Mutating a nanobody against a RelE/ParE family toxin

Our target was a type II toxin-antitoxin system RelE/ParE family toxin from Cytophagales: MQKNLEYDVEFTFHAREDIREIVLWYRNEVEGLEDRFLISLKSSIDLIARNPTNYQVNFGVIRSILLNRFPYRVYYFIEEKVIKILAVIHLKRSPRYIRKRLK

Our starting binder was this nanobody: DVQLQESGGGLVQAGGSLRLSCAASGSKLSFAIMGWWRQAPGKEREFVARINMFGFTDLADSVKGRFTISIDSAENTLALQMNRLKPEDTAVYYCFAKSDREYWGQGTQVTVSS

Structure prediction before any mutation:
Amino acid sequence: MQKNLEYDVEFTFHAREDIREIVLWYRNEVEGLEDRFLISLKSSIDLIARNPTNYQVNFGVIRSILLNRFPYRVYYFIEEKVIKILAVIHLKRSPRYIRKRLK
Amino acid sequence: DVQLQESGGGLVQAGGSLRLSCAASGSKLSFAIMGWWRQAPGKEREFVARINMFGFTDLADSVKGRFTISIDSAENTLALQMNRLKPEDTAVYYCFAKSDREYWGQGTQVTVSS
Repeated sequence: MQKNLEYDVEFTFHAREDIREIVLWYRNEVEGLEDRFLISLKSSIDLIARNPTNYQVNFGVIRSILLNRFPYRVYYFIEEKVIKILAVIHLKRSPRYIRKRLK
Repeated sequence: DVQLQESGGGLVQAGGSLRLSCAASGSKLSFAIMGWWRQAPGKEREFVARINMFGFTDLADSVKGRFTISIDSAENTLALQMNRLKPEDTAVYYCFAKSDREYWGQGTQVTVSS
């Protein structure tokens, strides 16, 4: 019944670029598939915004959530009442790659 | 619980312009996909334009170059700027928004006279 714990969500420049590249890639593969990716992304961001501490801590203070039906993780951290989306990275990327992106 | 409401329709002469707006009640206009569809009398509803949450747009071939879709973050509205209107653009225009659920407005009439 309480709704006073919602967080604002901000995307870094690099997170927005990640998403742009993914959207273009899926659109070129199958017209309309980019919409399904965006719906999954929006759903995950909404879940994070409602319960941002509910998801796995991966690297220091950085947390992540796995997208439904798409092989990507959303990486974020919490700063007061703001959730900062840092990156959207394919599951096949190495841990080393991910650490470099999130430094 | 979310309701979409269109505005800005009306009667205009061919060659004129109209700007449609769509506002959401009960929520910020924060959907994965938003857009406009239209339906002329006796015809099926057809796609006009869409915009996603990151600003990528697509328009139907029949309106490309004449219509522009945008989100006004300050007003929390989805807009459709319609220029160089033709009688063939006469229709009820519906706002559409989608994330996990689909939402449709009740429609606004646009009538283009020759």

The site lay mostly on the toxin's helices, where hydrophobic residues such as Ile19, Val23, Leu38 and Ile39 sat among basic Arg20, Arg27 and Lys42 and acidic Glu34 and Asp35. The nanobody met it with all three binding loops, CDR1 to CDR3. I've numbered residues sequentially along each chain, without an antibody scheme.

Every structure and binding effect I describe was computed, and none was measured. Each mutant was built on the best design so far, the incumbent, and compared with it.

We began in CDR2 with phenylalanine 56 to tyrosine, at a ring that rested against the toxin's Arg20 and Val23. For this mutant, we'd expect stronger binding than the starting design's, and it became the incumbent. Tyr56 kept the Arg20 contact and let go of Val23. Perhaps a more polar ring suited the arginine's surroundings, though the contacts alone didn't explain the gain.

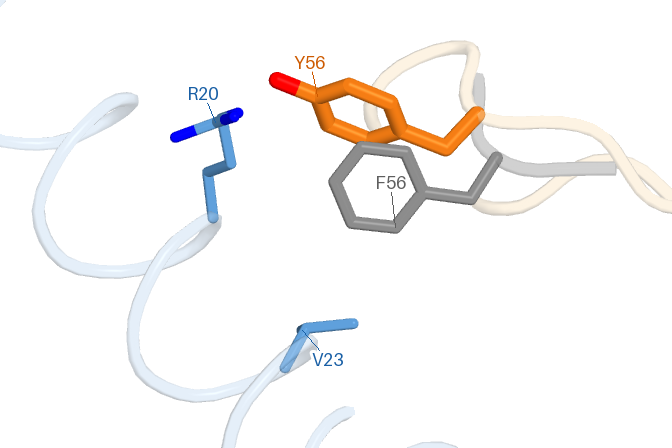
Phenylalanine 56 to tyrosine, with the old side chain in gray, the new one in orange, and the toxin's Arg20 and Val23 in blue. Only one of the repeated predictions is pictured each time, with dashes for its possible hydrogen bonds; only those that persist from model to model count as bonds in the text.

Next came serine 99 to aspartate in CDR3, where the serine only grazed the toxin's Ile39 and Lys42. The way I read the prediction, this was a non-event for binding, and the incumbent stayed. Asp99 formed a salt bridge with Lys42, but it sat near the toxin's negative Asp46, and the binder's Ser30 lost a hydrogen bond to Lys42. Those effects may have cancelled.

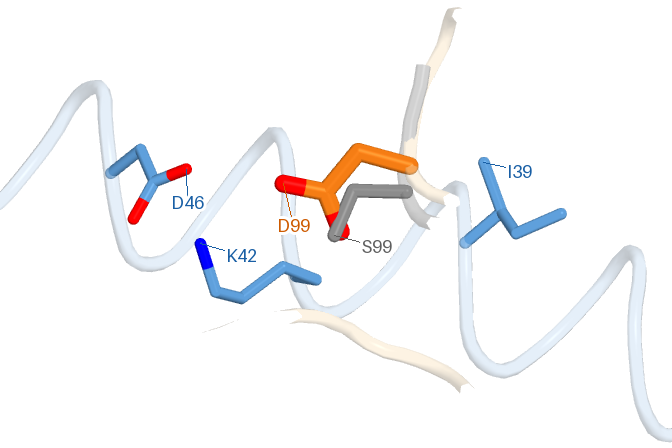
Serine 99 to aspartate, with the toxin's Ile39, Lys42 and Asp46.

Another mutant combined serine 30 to glycine, arginine 50 to methionine and tyrosine 56 to valine. In CDR1, Ser30 had hydrogen-bonded to the toxin's Lys42. In CDR2, Arg50 had paired with its Glu34 and Asp35, and Tyr56 had touched its Arg20. The predicted effect on affinity was severely detrimental. No reliable binding arrangement emerged. I suspect the removal of the arginine's salt bridges, but any of the mutations could have contributed.

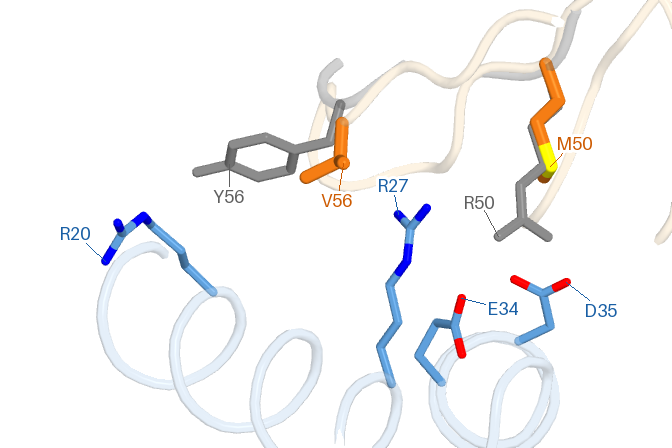
Arginine 50 to methionine and tyrosine 56 to valine, laid onto the earlier pose beside the toxin's Arg20, Arg27, Glu34 and Asp35.

Then came asparagine 52 to methionine in CDR2, with lysine 98 to arginine and serine 99 to aspartate in CDR3. On the toxin, Asn52 had touched Leu38, Lys98 had touched Ile39, and Ser99 had brushed Ile39 and Lys42. For this binder, the combination helped predicted binding, and all three were carried forward. Met52 gave Leu38 a more hydrophobic neighbor, Arg98 kept Ile39 and added a salt bridge to the toxin's Asp35, and Asp99 paired with Lys42. Since Asp99 alone had been neutral, the gain probably needed one or both of the others.

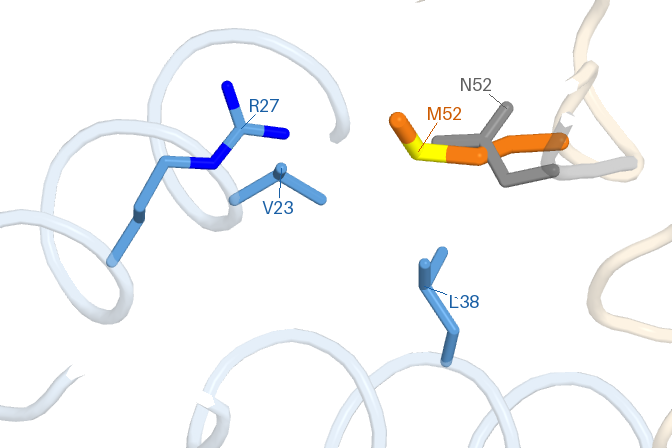
Asparagine 52 to methionine, with the toxin's Val23, Arg27 and Leu38.

The next mutant carried methionine 53 to leucine, tyrosine 56 to phenylalanine and aspartate 99 to valine. Met53, in CDR2, had lain against the toxin's Leu41 and Lys42, while Tyr56 met Arg20 and Asp99 paired with Lys42. Here we'd expect binding far weaker than the incumbent's. The nanobody couldn't be placed with any certainty. Undoing the earlier gain at 56 while removing a salt bridge may have been costly, though I couldn't apportion the blame.

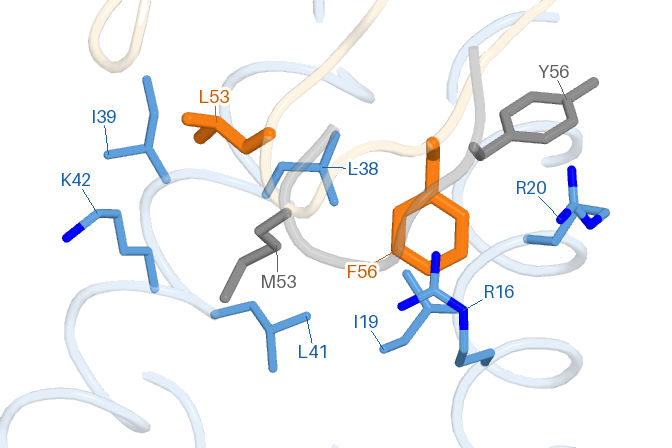
Methionine 53 to leucine and tyrosine 56 to phenylalanine, with toxin residues including Arg20, Leu38, Leu41 and Lys42.

Serine 30 to arginine, arginine 50 to tyrosine and phenylalanine 54 to proline also came together. Ser30 had a backbone hydrogen bond with the toxin's Lys42, and Arg50 held its Glu34 and Asp35. Phe54, in CDR2, nestled among the toxin's Phe11, Arg16, Ile19, Arg20, Val23 and Leu38. As I see it, this was a heavy loss for predicted binding. The complex was too uncertain to read contacts from. Plausibly proline couldn't fill the ring's space and tyrosine couldn't replace the charge, but neither was tested alone.

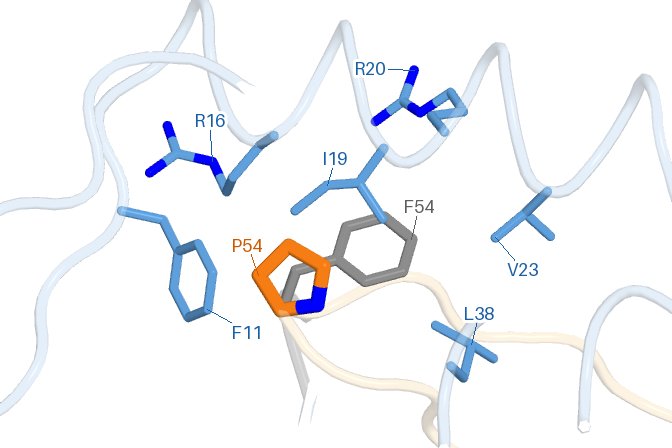
Phenylalanine 54 to proline, laid onto the earlier pose among the toxin's Phe11, Arg16, Ile19, Arg20, Val23 and Leu38.

Aspartate 58 to serine changed a CDR2 residue that formed a salt bridge with the toxin's Arg27. The computed effect on affinity was strongly detrimental. Ser58 found no lasting partner, and the binder's Ala32, Met53 and Phe54 lost touch with Leu38, Leu41 and Arg16, respectively. That suggested that reaching Arg27 helped seat the wider interface.

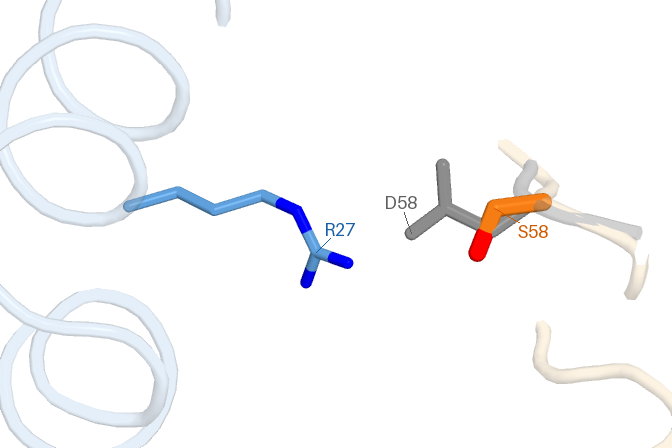
Aspartate 58 to serine, with the toxin's Arg27.

Tyrosine 56 to aspartate replaced the ring that leaned on the toxin's Arg20. For this nanobody, the mutation helped modelled binding, and it joined the incumbent. Asp56 made a salt bridge with that same arginine, so a complementary charge apparently served better here than aromatic contact.

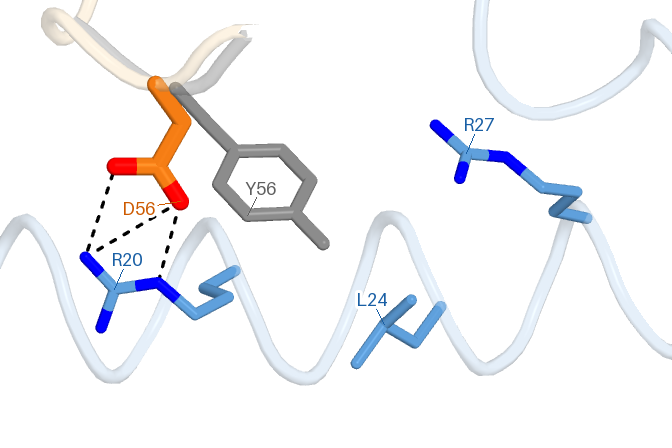
Tyrosine 56 to aspartate, with the toxin's Arg20, Leu24 and Arg27.

In CDR3, aspartate 99 to tryptophan replaced the acid that paired with the toxin's Lys42 near Asp46. We'd expect this mutant to bind much more weakly than the incumbent. It gave no trustworthy bound structure. Because serine had done about as well as aspartate earlier, I'd suspect the tryptophan's bulk more than the missing charge.

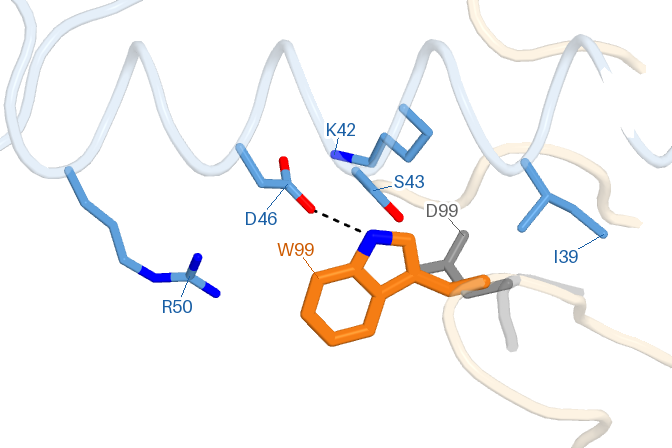
Aspartate 99 to tryptophan, with toxin residues including Ile39, Lys42, Ser43 and Asp46.

Methionine 53 to threonine altered the side chain lying against the toxin's Leu41 and Lys42. I read the prediction as a loss for binding. Thr53 still touched both, but the binder's Ala32 lost Leu38, Phe54 lost Val23, and Asp99 lost its salt bridge to Lys42. A shorter, more polar residue may have changed how the neighboring loops settled.

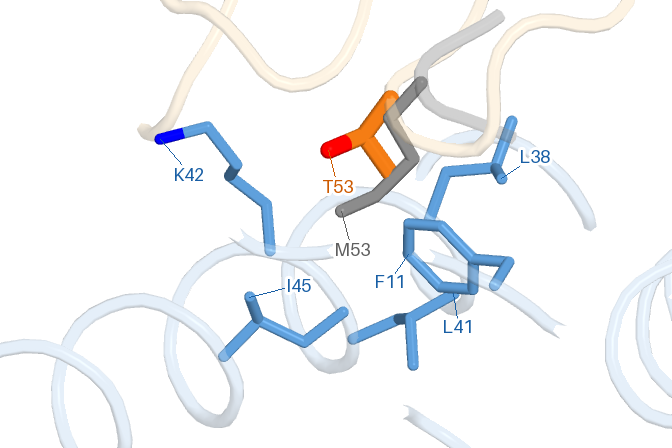
Methionine 53 to threonine, with the toxin's Phe11, Leu38, Leu41, Lys42 and Ile45.

Aspartate 56 to asparagine came with arginine 98 to glutamine. The old residues had formed salt bridges with the toxin's Arg20 and Asp35, respectively. The expected effect on affinity was sharply detrimental. Both bridges went: Asn56 only skimmed Arg20, though Gln98 still touched the toxin's Ile39. The binder's Phe54 also slipped from Arg20, Val23 and Leu38. Neutral amides apparently couldn't stand in for the charges, although their separate costs remained unknown.

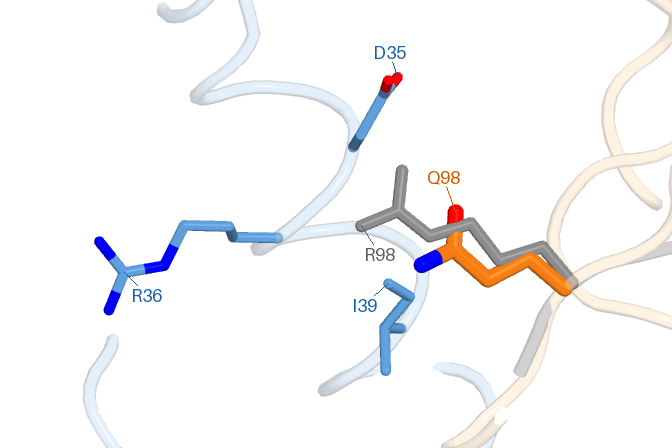
Arginine 98 to glutamine, with the toxin's Asp35, Arg36 and Ile39.

Aspartate 56 to serine then changed the partner of the toxin's Arg20 by itself. For this binder, it hindered predicted binding. Ser56 made no consistent contact with the toxin, and no other contacts changed, which supported the idea that this salt bridge mattered in its own right.

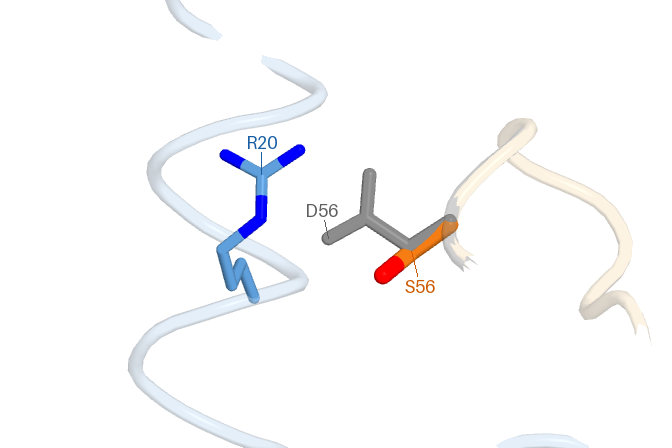
Aspartate 56 to serine, with the toxin's Arg20.

A CDR2 mutant combined methionine 53 to serine, phenylalanine 54 to histidine and aspartate 56 to glutamate. On the toxin, these positions had engaged Leu41 and Lys42, the patch around Ile19, and Arg20, in that order. For this mutant, we'd expect far weaker binding than the incumbent's. Glu56 preserved the salt bridge, but Ser53 lost Leu41, His54 lost Arg20, Val23 and Leu38, and the binder's Asp99 no longer paired with Lys42. Reduced hydrophobic contact seemed the likeliest cause, though no mutation was isolated.

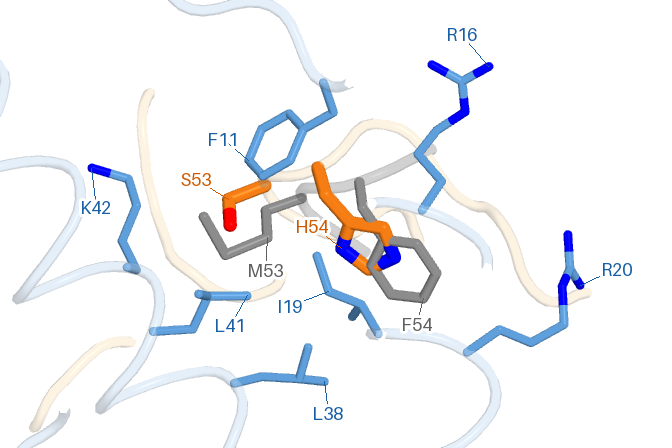
Phenylalanine 54 to histidine and methionine 53 to serine, with toxin residues including Phe11, Ile19, Leu38, Leu41 and Lys42.

Lysine 28 to tyrosine arrived with methionine 53 to isoleucine. Lys28, in CDR1, had formed a salt bridge with the toxin's Asp8, and Met53 had touched its Leu41 and Lys42. To my eye, the pair was a non-event for computed binding, and neither was kept. Tyr28 lay against the toxin's Lys3 instead, and Ile53 retained Lys42. Either both mutations were tolerated or their effects offset each other.

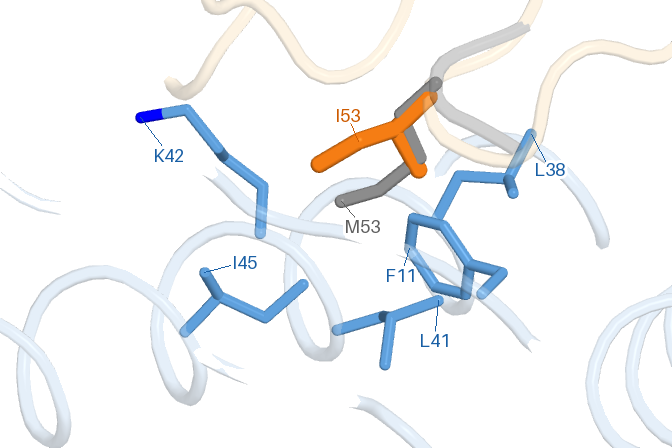
Methionine 53 to isoleucine, with the toxin's Phe11, Leu38, Leu41, Lys42 and Ile45.

Aspartate 99 to glutamate lengthened the acid that paired with the toxin's Lys42 near Asp46. The modelled effect on affinity was detrimental. Glu99 kept the salt bridge, pressed against Lys42 and remained near Asp46, while the binder's Met53 reached the toxin's Ile45. These contacts didn't explain the loss.

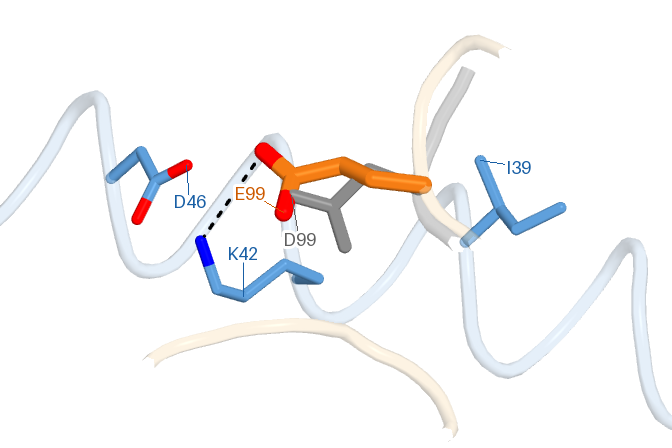
Aspartate 99 to glutamate, with the toxin's Ile39, Lys42 and Asp46.

Serine 30 to tryptophan came with phenylalanine 54 to tyrosine. Ser30 had its backbone hydrogen bond with the toxin's Lys42, and Phe54 occupied the patch around Ile19. For this nanobody, the pair helped predicted binding, and both entered the incumbent. Trp30 kept the backbone bond, spread across the toxin's Val9, Phe11, Lys42 and Ile45, and hydrogen-bonded to Asp46. Tyr54 had the same neighbors as the old ring. The newly covered hydrophobic surface offered a likely explanation, but I couldn't credit either mutation alone.

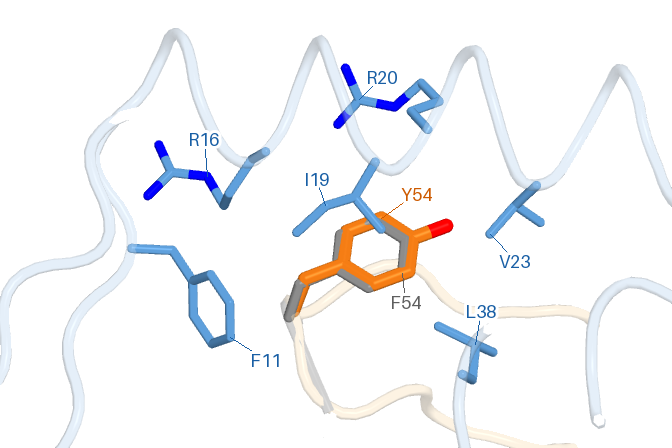
Phenylalanine 54 to tyrosine, with the toxin's Phe11, Arg16, Ile19, Arg20, Val23 and Leu38.

Aspartate 58 to methionine revisited the salt bridge with the toxin's Arg27. We'd expect this mutant to bind on par with the incumbent, so Asp58 stayed. Met58 lay along Arg27, and the binder's Met53 picked up the toxin's Phe11. Set beside serine's result in an earlier design, this suggested that keeping contact with Arg27 mattered more than the charge itself.

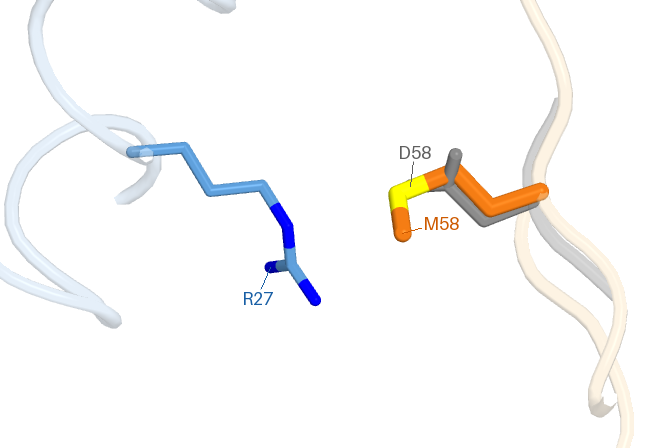
Aspartate 58 to methionine, with the toxin's Arg27.

Alanine 32 to glutamate changed a CDR1 residue that touched the toxin's Leu38, Ile39 and Lys42. As I read the prediction, it was a large loss for binding. Glu32 kept only Leu38 and came near the toxin's Asp35. The nanobody shifted, its Trp30 losing the backbone bond to Lys42 and its Ile33 leaving Asp35 and Leu38. Crowding and charge repulsion were both plausible causes.

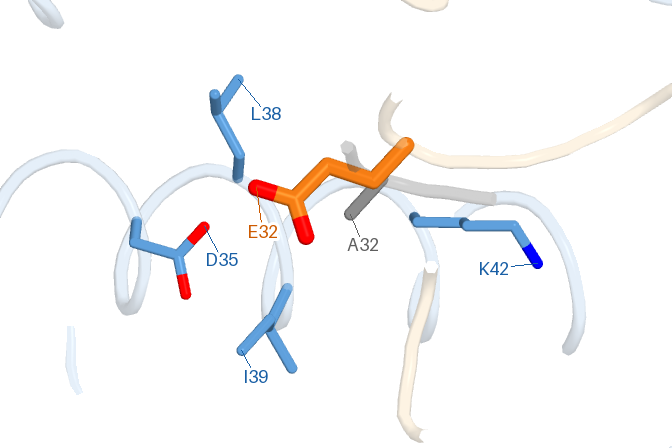
Alanine 32 to glutamate, with the toxin's Asp35, Leu38, Ile39 and Lys42.

The best design overall had gained Trp30, Met52, Tyr54, Asp56, Arg98 and Asp99. Its interface was confidently modelled, and it was predicted to bind far better than the start: DVQLQESGGGLVQAGGSLRLSCAASGSKLWFAIMGWWRQAPGKEREFVARIMMYGDTDLADSVKGRFTISIDSAENTLALQMNRLKPEDTAVYYCFARDDREYWGQGTQVTVSS

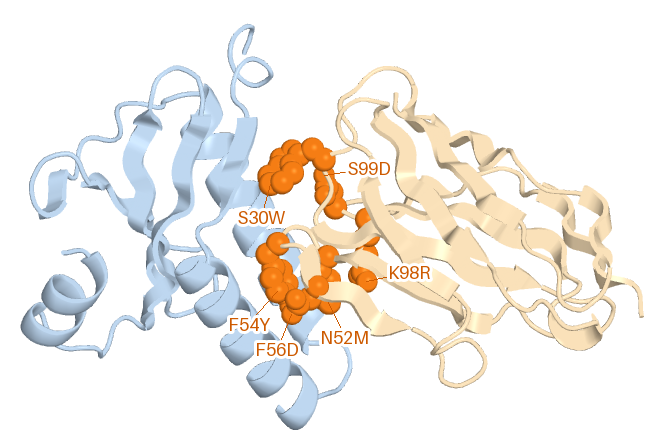
The final complex, with the toxin in pale blue, the nanobody in pale orange, and side chains that differ from the start as orange spheres.

So what did this toxin want from a binder? The predictions favored a hydrophobic center, with a large aromatic ring at binder position 54, methionines at 52 and 53 against the toxin's Leu38, and a small alanine at 32. They also favored tryptophan at 30, reaching toward the toxin's Val9 and Ile45, though the gains involving 30, 52, 54 and 98 all came in combinations.

Around that center they favored complementary charges: aspartate at binder position 56 for the toxin's Arg20, and arginines at 50 and 98 for its Glu34 and Asp35 patch. Position 58 did best with a side chain that reached the toxin's Arg27, whether aspartate or methionine, and 99 with a compact one. They argued against serine at 56 or 58, small polar residues at 53, glutamate at 32, tryptophan or glutamate at 99, and combinations that removed the binder's Arg50 or its large ring at 54.